Designing an antibody against a Faecalibacterium OmpR/PhoB-type domain

The surface covered by this antibody ran from a pair of exposed loops and a small beta sheet onto neighbouring helices. It belonged to an OmpR/PhoB-type domain-containing protein from Faecalibacterium.

Target sequence: MQAKRLCAHGVQLELDCNRVWVDGREVNLTETEYKILRLLMQNPQRIFPVQTLYELVWNEPYYYVSNGTVMVHIRNLRTKIEEDPQSPRRICTVWGKGYHFANGGEDDHE

Starting antibody Fv: VH: QVQLQETGGGLVQPGASMKLSCKASGFSLTGSDVYWVRQRPGQGLEWVAWISFSLGLKDYNDKVKGRATITRDTSSNTAYLQMSSLTSEDTAVYYCARQLDALDYWGQGTTVTVSS VL: DIVLTQTPLTLPVSPGQRATISCRASQSLDGGPYSLLQWYQQKPGQPPKLLVYWVSNLQSGVPARFSGSGSGTDFTLTIHPVEPEDFATYFCQQNDDDSLTFGGGTKLEIK

Folding the sequences together gives this model.
Amino acid sequence: MQAKRLCAHGVQLELDCNRVWVDGREVNLTETEYKILRLLMQNPQRIFPVQTLYELVWNEPYYYVSNGTVMVHIRNLRTKIEEDPQSPRRICTVWGKGYHFANGGEDDHE
Amino acid sequence: QVQLQETGGGLVQPGASMKLSCKASGFSLTGSDVYWVRQRPGQGLEWVAWISFSLGLKDYNDKVKGRATITRDTSSNTAYLQMSSLTSEDTAVYYCARQLDALDYWGQGTTVTVSS
Amino acid sequence: DIVLTQTPLTLPVSPGQRATISCRASQSLDGGPYSLLQWYQQKPGQPPKLLVYWVSNLQSGVPARFSGSGSGTDFTLTIHPVEPEDFATYFCQQNDDDSLTFGGGTKLEIK
């Protein structure tokens, strides 16, 4: 089966398995980090509120966990795919609304 | 050196306009928001406006809606706040601050004084 | 808008003692537990400095003597032991989609 990839802002992600490259270098993501990144890259114009992101990635109701659970995974993901995790360019925050992948993601080529 | 720098404050007459700038150095605002927060003499803190650098979404405190405009220039890593119809109630120190998980980087502030 | 009420307005303490500052929200902040409540320190002539975000997370570079806790409408910032450099004004802050409000402040003073 031919692997399909999303490519955006120097990130390449295989849709069918946990393989991700950042600026040509393969990075090791946890399954949760991979699922978050895939969800955001598949929907680059969509802002995902914390509750929505949790329920789509963990496949369970949000009421069991805190906002901190998603935040920790976002921070860990940023340490692996951002040049500077404190100045994100790829995994963007719009406070009070949620997370999204950087605008214009389909334009990048590696 | 991470820094936010406000400029554009000063003495203005009632009814005049002002334009404040907030330039970030040593880090990128691209994936986060910028807030303008003001502090009247001897008073607490009050948000004025915010803008998302990633999407350009924005909103304003009701006290300044209709006379304030917040904008951003992503290539220069700079946010702007323009306000018109200034009154003595607008006299304050104006801070810009970066919001990612919280307001974690603050500028030194620029003082706007609207003469009575 | 959510109103944040801080108590006390002024808190005299001696260095080495425990300081506890309270912040009460006019409505629950439990839209997801532990979200959207921050604490800042401000010294005269300086901008605010972030201490604690999301109720209990300590900002990088902030000493471990600072801690935050709470849920629902009631939140606290605790400083133990108080050091001479901690005498300042402290603000709580909440942020949702359309509003960001600060508490009125608590001035920590030397006793």
């Amino acid at each position: 089966m031919q692997a399909k990839r999303l490519c955006a802002h120097g990130v390449q992600l295989e849709l069918d398995c946990n393989r991700v490259w950042v600026d040509g270098r393969e990075v090791n993501l946890t399954e949760t980090e991979y699922k978050i990144l895939r969800l955001l890259m598949q929907n680059p114009q969509r802002i995902f509120p914390v509750q929505t992101l949790y329920e789509l990635v963990w496949n369970e109701p949000y009421y069991y966990v805190s906002n901190g659970t998603v935040m920790v995974h976002i921070r860990n993901l940023r340490t692996k795919i951002e040049e500077d995790p404190q100045s994100p360019r790829r995994i963007c925050t719009v406070w009070g609304k949620g997370y999204h992948f950087a605008n214009g993601g389909e334009d990048d080529h590696e | 050196q991470v820094q936010l720098q406000e400029t554009g404050g000063g003495l203005v007459q009632p009814g005049a306009s002002m334009k404040l700038s907030c330039k970030a150095s040593g880090f990128s605002l691209t994936g986060s928001d910028v807030y303008w927060v003001r502090q009247r003499p001897g008073q607490g803190l009050e948000w004025v406006a915010w803008i998302s650098f990633s999407l350009g979404l924005k909103d304003y405190n009701d006290k300044v809606k209709g006379r304030a405009t917040i904008t951003r220039d992503t290539s220069s890593n700079t946010a702007y706040l323009q306000m018109s119809s200034l009154t003595s109630e607008d006299t304050a120190v104006y801070y810009c601050a970066r919001q990612l998980d919280a307001l974690d980087y603050w500028g030194q502030g620029t003082t706007v004084t609207v003469s009575s | 808008d959510i109103v944040l009420t801080q108590t006390p307005l002024t808190l005299p303490v001696s260095p080495g003692q425990r300081a506890t500052i309270s912040c009460r929200a006019s409505q629950s902040l439990d839209g997801g537990p532990y979200s959207l409540l921050q604490w800042y320190q401000q010294k005269p002539g300086q901008p605010p400095k972030l201490l604690v975000y999301w109720v209990s997370n300590l900002q990088s570079g902030v000493p471990a003597r600072f801690s935050g806790s709470g849920s629902g409408t009631d939140f606290t910032l605790t400083i133990h032991p108080v050091e001479p450099e901690d005498f300042a004004t402290y603000f709580c802050q909440q942020n949702d989609d359309d509003s960001l409000t600060f508490g009125g402040g608590t001035k920590l003073e030397i006793k």

Every structure and binding outcome here was predicted, and none was measured. Numbering is sequential along each chain, and the reference means the best design so far.

At the start, the heavy-chain loops lay along the target from Gln86 to His100, while the light chain reached target Met71 and Arg75. Both chains touched target Trp95.

The first candidate put leucine in place of heavy-chain Phe27, which grazed target Ser87, isoleucine in place of heavy-chain Gln99, which lay against target Trp95, and glutamate in place of light-chain Asp98, which had no stable contact. With these substitutions, binding was predicted to be better, and this became the reference. Heavy-chain Leu27 settled against target Gln86, while heavy-chain Ile99 offered Trp95 a more hydrophobic partner. Either may have helped.

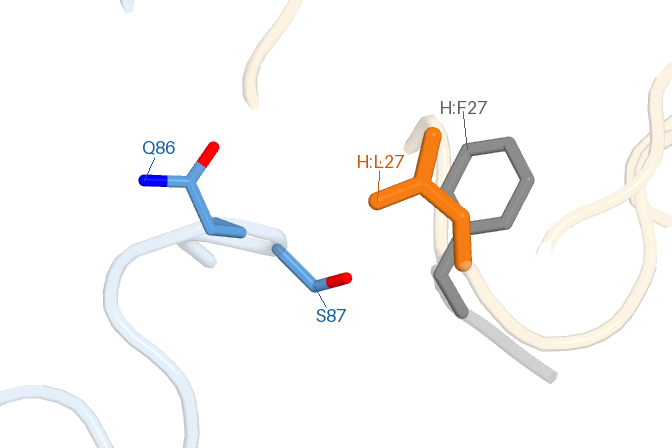
Leucine (orange) in place of heavy-chain Phe27 (gray), with target Gln86 and Ser87 (blue). Each close-up shows one of several predicted models, with close polar atoms joined by dashes; the description keeps to bonds found in a majority of the models.

Next came glutamine in place of heavy-chain Ser32, leucine in place of heavy-chain Tyr35 and valine in place of light-chain Asn95. The serine had brushed target Thr93, and the others adjoined target Trp95. In the model, this candidate was a worse binder than the reference. The glutamine reached target Pro88, but the antibody shifted and lost packing at target Arg78, Gln86 and Val94, which probably outweighed the gains.

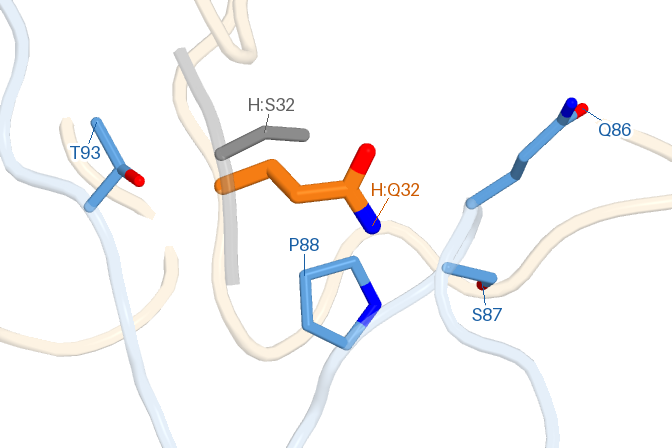
Glutamine in place of heavy-chain Ser32, with target Pro88 and Thr93.

Another candidate had isoleucine in place of heavy-chain Gly31, whose backbone hydrogen-bonded to target Pro88 and Thr93. Valine and leucine replaced heavy-chain Tyr35 and Asp104, which skimmed target Trp95 and Gln86. It behaved computationally as a severely compromised binder. No reliable complex emerged, perhaps because a branched side chain could not fit where the backbones met.

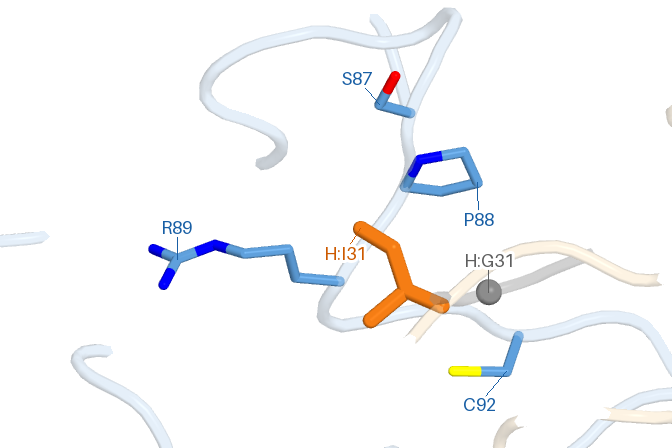
Isoleucine in place of heavy-chain Gly31, with target Pro88, Arg89 and Cys92.

Tyrosine, isoleucine and arginine then went in place of heavy-chain Leu27, Leu55 and Leu100. On the target, the first leucine touched Gln86, the second Ile47, Val94 and His100, and the third Arg78 and Pro88. All told, this candidate was expected to bind much more weakly. Its placement was uncertain, so repulsion between the new arginine and target Arg78 was only a possibility.

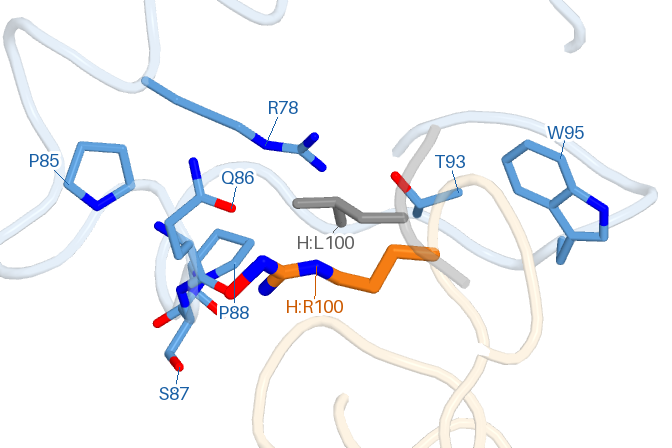
Arginine in place of heavy-chain Leu100, with target Arg78 and Pro88.

Methionine was tried in place of the same heavy-chain Leu100, with serine in place of heavy-chain Asp104, at the edge of target Gln86. With this pair, predicted binding was poorer. Methionine kept target Pro88 but lost Arg78, suggesting that leucine's shape fitted better. A new salt bridge from light-chain Glu98 to target Lys97 did not compensate.

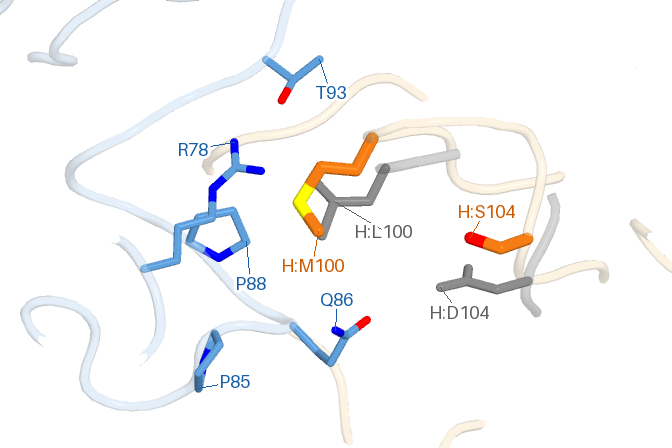
Methionine and serine in place of heavy-chain Leu100 and Asp104, with target Arg78, Gln86 and Pro88.

The next candidate carried proline in place of heavy-chain Tyr35, beside target Trp95, and lysine in place of heavy-chain Arg98, which hydrogen-bonded to the backbone of target Gln86. It was modelled as a far worse binder than the reference. Lysine kept that bond, although heavy-chain Leu27 slipped off Gln86. Proline made no lasting contact and, lacking a backbone hydrogen-bond donor, may have disturbed its own strand.

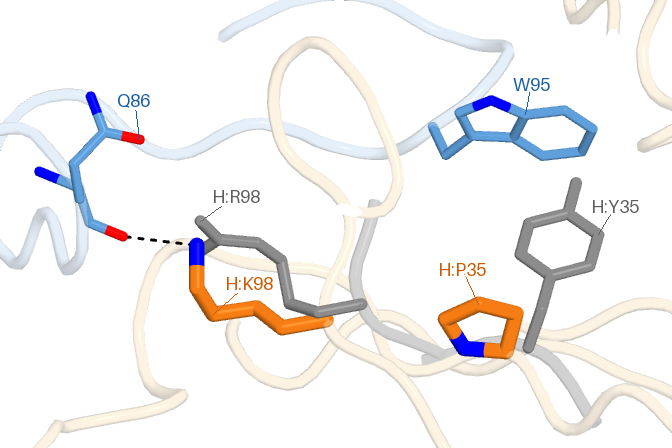
Lysine and proline in place of heavy-chain Arg98 and Tyr35, with target Gln86 and Trp95.

Tyrosine and phenylalanine went in place of heavy-chain Leu55 and Leu57, both facing target Ile47 and Val94, and methionine in place of light-chain Trp54, which covered target Met71. The candidate behaved as a badly compromised binder in the prediction. Tyrosine lost target Val94, but phenylalanine added target Lys97 and methionine target Gly68. The contacts did not explain so large a drop.

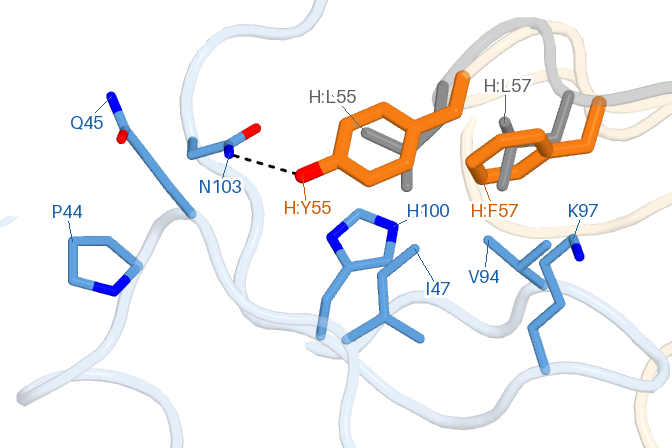
Tyrosine and phenylalanine in place of heavy-chain Leu55 and Leu57, with target Ile47, Val94 and His100.

Then came tyrosine in place of heavy-chain Thr30, which grazed target Pro88, and serine in place of heavy-chain Asp33, which touched target Val94 and bonded to the Trp95 backbone. Overall, this candidate was predicted to bind more strongly, and it became the reference. The tyrosine spread across target Arg89, Cys92 and Ala102, while the serine made only faint contacts. The ring's broad packing seemed the likelier cause, though heavy-chain Ser28 also gained a bond to target Arg89, and light-chain Glu98 paired with target Lys97.

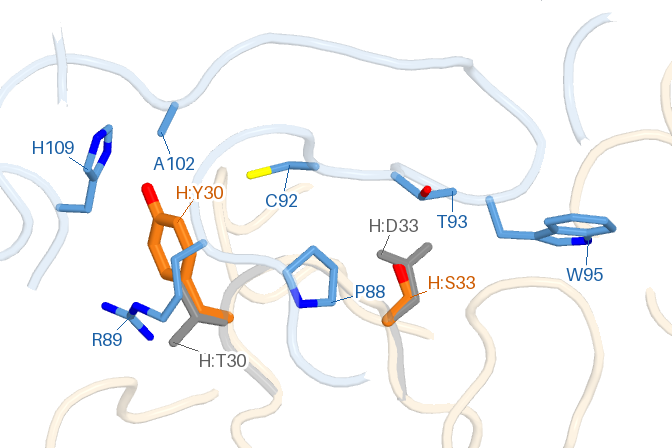
Tyrosine and serine in place of heavy-chain Thr30 and Asp33, with target Arg89, Cys92, Trp95 and Ala102.

Valine in place of that heavy-chain Tyr30 was combined with isoleucine in place of light-chain Asp30, which skimmed target Tyr64. With these changes, binding was expected to be poorer. Valine scarcely reached target Arg89 and Cys92, and isoleucine found no stable partner, supporting the idea that the ring's reach mattered.

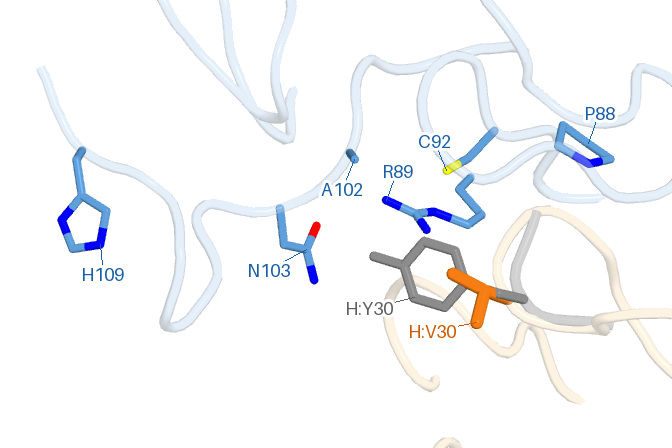
Valine in place of heavy-chain Tyr30, with target Arg89, Cys92 and Ala102.

Serine, aspartate and glycine next stood in place of heavy-chain Tyr30, Gly31 and Tyr35, whose target partners included Arg89, Thr93 and Trp95, respectively. The computed result was a far worse binder than the reference. No dependable arrangement was found. Removing two rings while crowding the backbone contact was plausibly too disruptive.

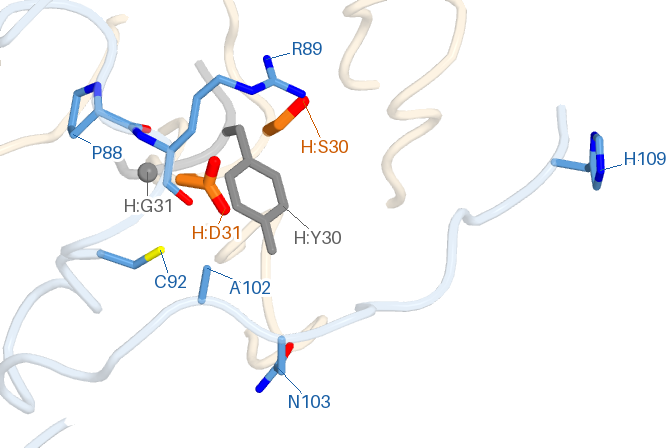
Aspartate and serine in place of heavy-chain Gly31 and Tyr30, with target Pro88, Arg89 and Cys92.

Another candidate put serine in place of heavy-chain Gly31, methionine in place of heavy-chain Trp50, which rested on target Val94 and Lys97, and tyrosine in place of heavy-chain Arg98, which held target Gln86. It behaved in the model as a heavily compromised binder. Serine still bonded to target Pro88 and Thr93, but the antibody moved. Methionine lost the tryptophan's packing, and tyrosine kept only the bond to the Gln86 backbone, so the blame may have been shared.

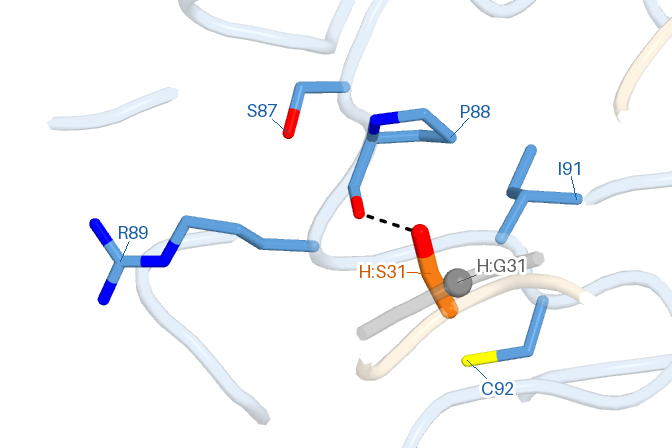
Serine in place of heavy-chain Gly31, with target Pro88 and Cys92.

Phenylalanine returned in place of heavy-chain Leu27, which lay against target Gln86. Aspartate replaced light-chain Gly31, near target Tyr64, and tyrosine replaced light-chain Glu98, the partner of target Lys97. All told, the candidate was predicted to bind more weakly. Aspartate gained hydrogen bonds along target Ser66 to Gly68, but losing the Gln86 packing and the salt bridge may have cost more.

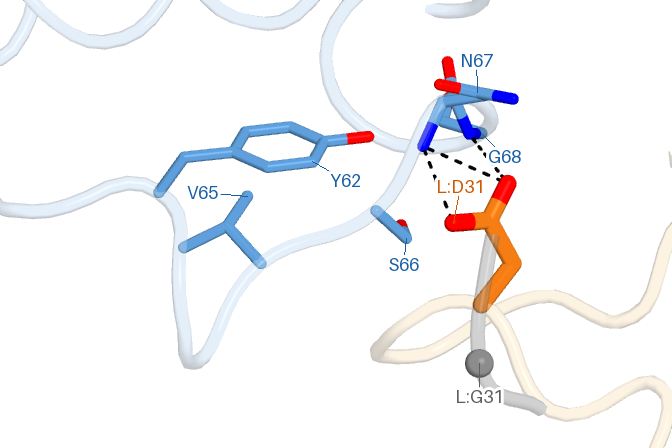
Aspartate in place of light-chain Gly31, with target Ser66, Asn67 and Gly68, and the old binder laid onto the new pose.

Phenylalanine and tyrosine then went in place of light-chain Leu36, which touched target Met71, and light-chain Asn95, which hydrogen-bonded to target Trp95. With this pair, modelled binding was comparable, and the reference stayed. Phenylalanine extended to target Asn67 and Gly68, while tyrosine touched Trp95 without the bond. Gain and loss may have cancelled.

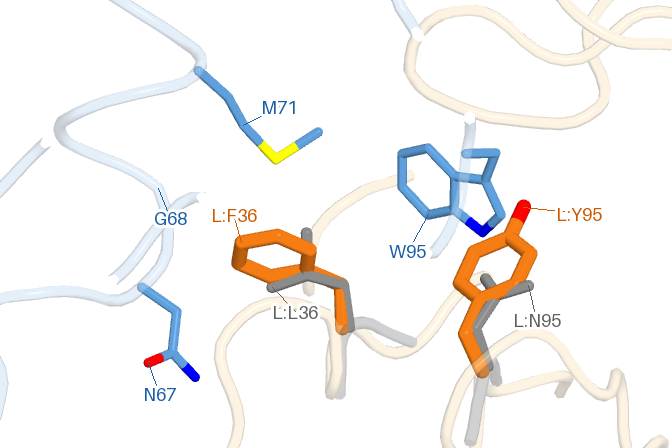
Phenylalanine and tyrosine in place of light-chain Leu36 and Asn95, with target Asn67, Gly68, Met71 and Trp95.

Serine in place of heavy-chain Arg98, the partner of target Gln86, came with threonine in place of light-chain Gly31, beside target Tyr64. This was a worse predicted binder than the reference. Neither new residue held the target, and serine was presumably too short to reach Gln86. The first light-chain loop also lost contacts with target Val50, Asn67 and Trp95.

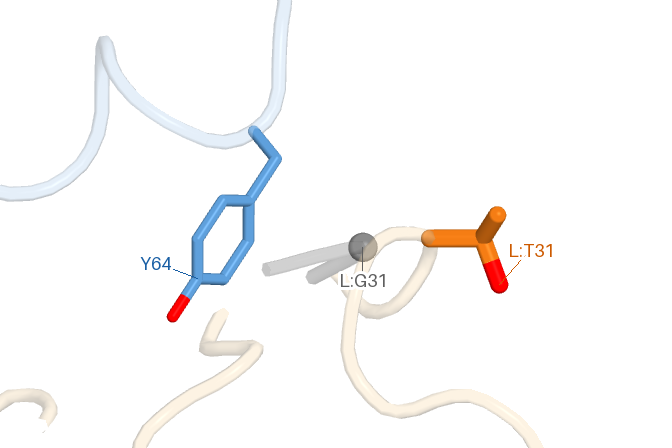
Threonine in place of light-chain Gly31, with target Tyr64.

The next candidate had isoleucine in place of heavy-chain Trp50, which covered target Val94 and Lys97, valine in place of heavy-chain Ala102, which had no stable contact, and phenylalanine again in place of light-chain Leu36, on target Met71. It behaved as an improved binder in the prediction and became the reference. Isoleucine leaned on target Trp95, valine stayed out of contact, and phenylalanine again spanned target Asn67, Gly68 and Met71. The backbones of light-chain Leu29 and Ser35 gained bonds to Asn67. A snugger light-chain loop may have helped, though no substitution was tested alone.

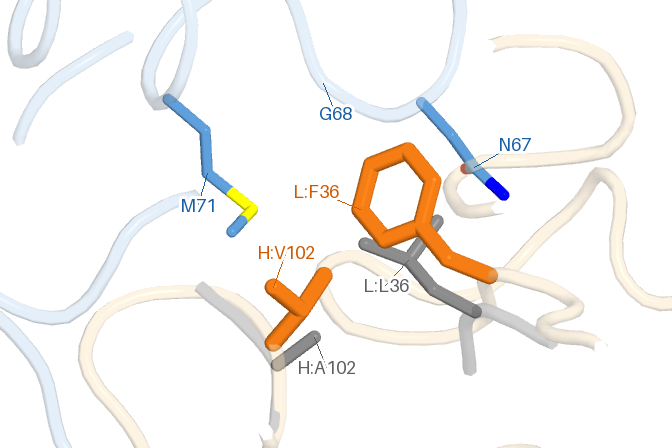
Phenylalanine in place of light-chain Leu36 and valine in place of heavy-chain Ala102, with target Asn67, Gly68 and Met71.

Phenylalanine in place of heavy-chain Ser52, which sat against target Val94, was paired with histidine in place of light-chain Ser35, bonded to target Asn67. On balance, this candidate was expected to bind more weakly. Phenylalanine added target Trp95 and Lys97, but heavy-chain Ser33 and Leu57 lost their holds nearby, perhaps through crowding. Histidine gave up the Asn67 bond.

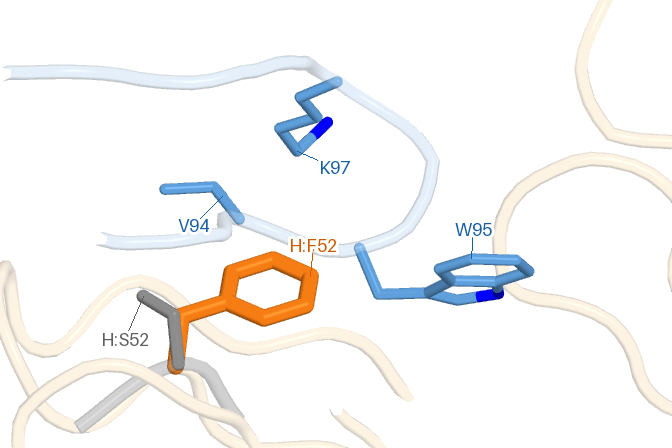
Phenylalanine in place of heavy-chain Ser52, with target Val94, Trp95 and Lys97.

The best design, predicted to bind far better than the start, carried heavy-chain Leu27, Tyr30, Ser33, Ile50, Ile99 and Val102, with light-chain Phe36 and Glu98.

Final sequence: VH: QVQLQETGGGLVQPGASMKLSCKASGLSLYGSSVYWVRQRPGQGLEWVAIISFSLGLKDYNDKVKGRATITRDTSSNTAYLQMSSLTSEDTAVYYCARILDVLDYWGQGTTVTVSS VL: DIVLTQTPLTLPVSPGQRATISCRASQSLDGGPYSFLQWYQQKPGQPPKLLVYWVSNLQSGVPARFSGSGSGTDFTLTIHPVEPEDFATYFCQQNDDESLTFGGGTKLEIK

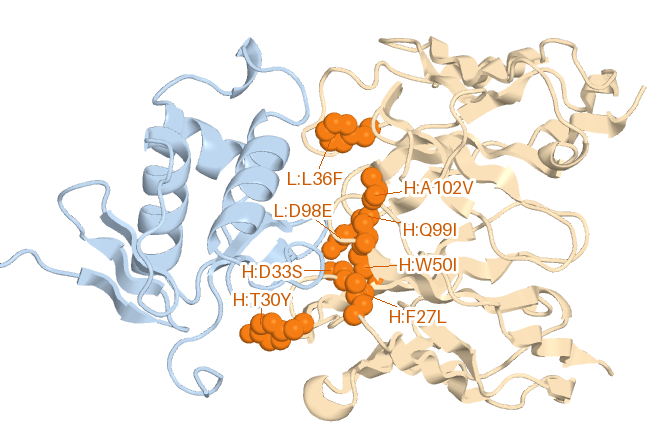
The final complex, with the target pale blue, the binder pale orange and the substituted side chains as orange spheres.

The predictions favored a close fit along target Gln86 to Thr93. On the heavy chain, that meant glycine at 31 for backbone pairing, tyrosine at 30 over target Arg89 and Cys92, arginine at 98 to bond with target Gln86, and leucines at 27 and 100. Around target Val94 and Trp95, they favored hydrophobic packing from heavy-chain Tyr35, Ile50, Leu57 and Ile99, with heavy-chain Leu55 beside target Ile47. On the light chain, the preferred design set a ring at 36 against target Met71, backbone bonds around target Asn67, and an acid at 98 opposite target Lys97.

The predictions disfavored every candidate that replaced heavy-chain Gly31, Tyr35, Leu55, Arg98 or Leu100, and those that put a large ring at heavy-chain 52 or 57. Because substitutions came in groups, each preference remained an inference, but extra contacts often failed to make up for disturbing these positions.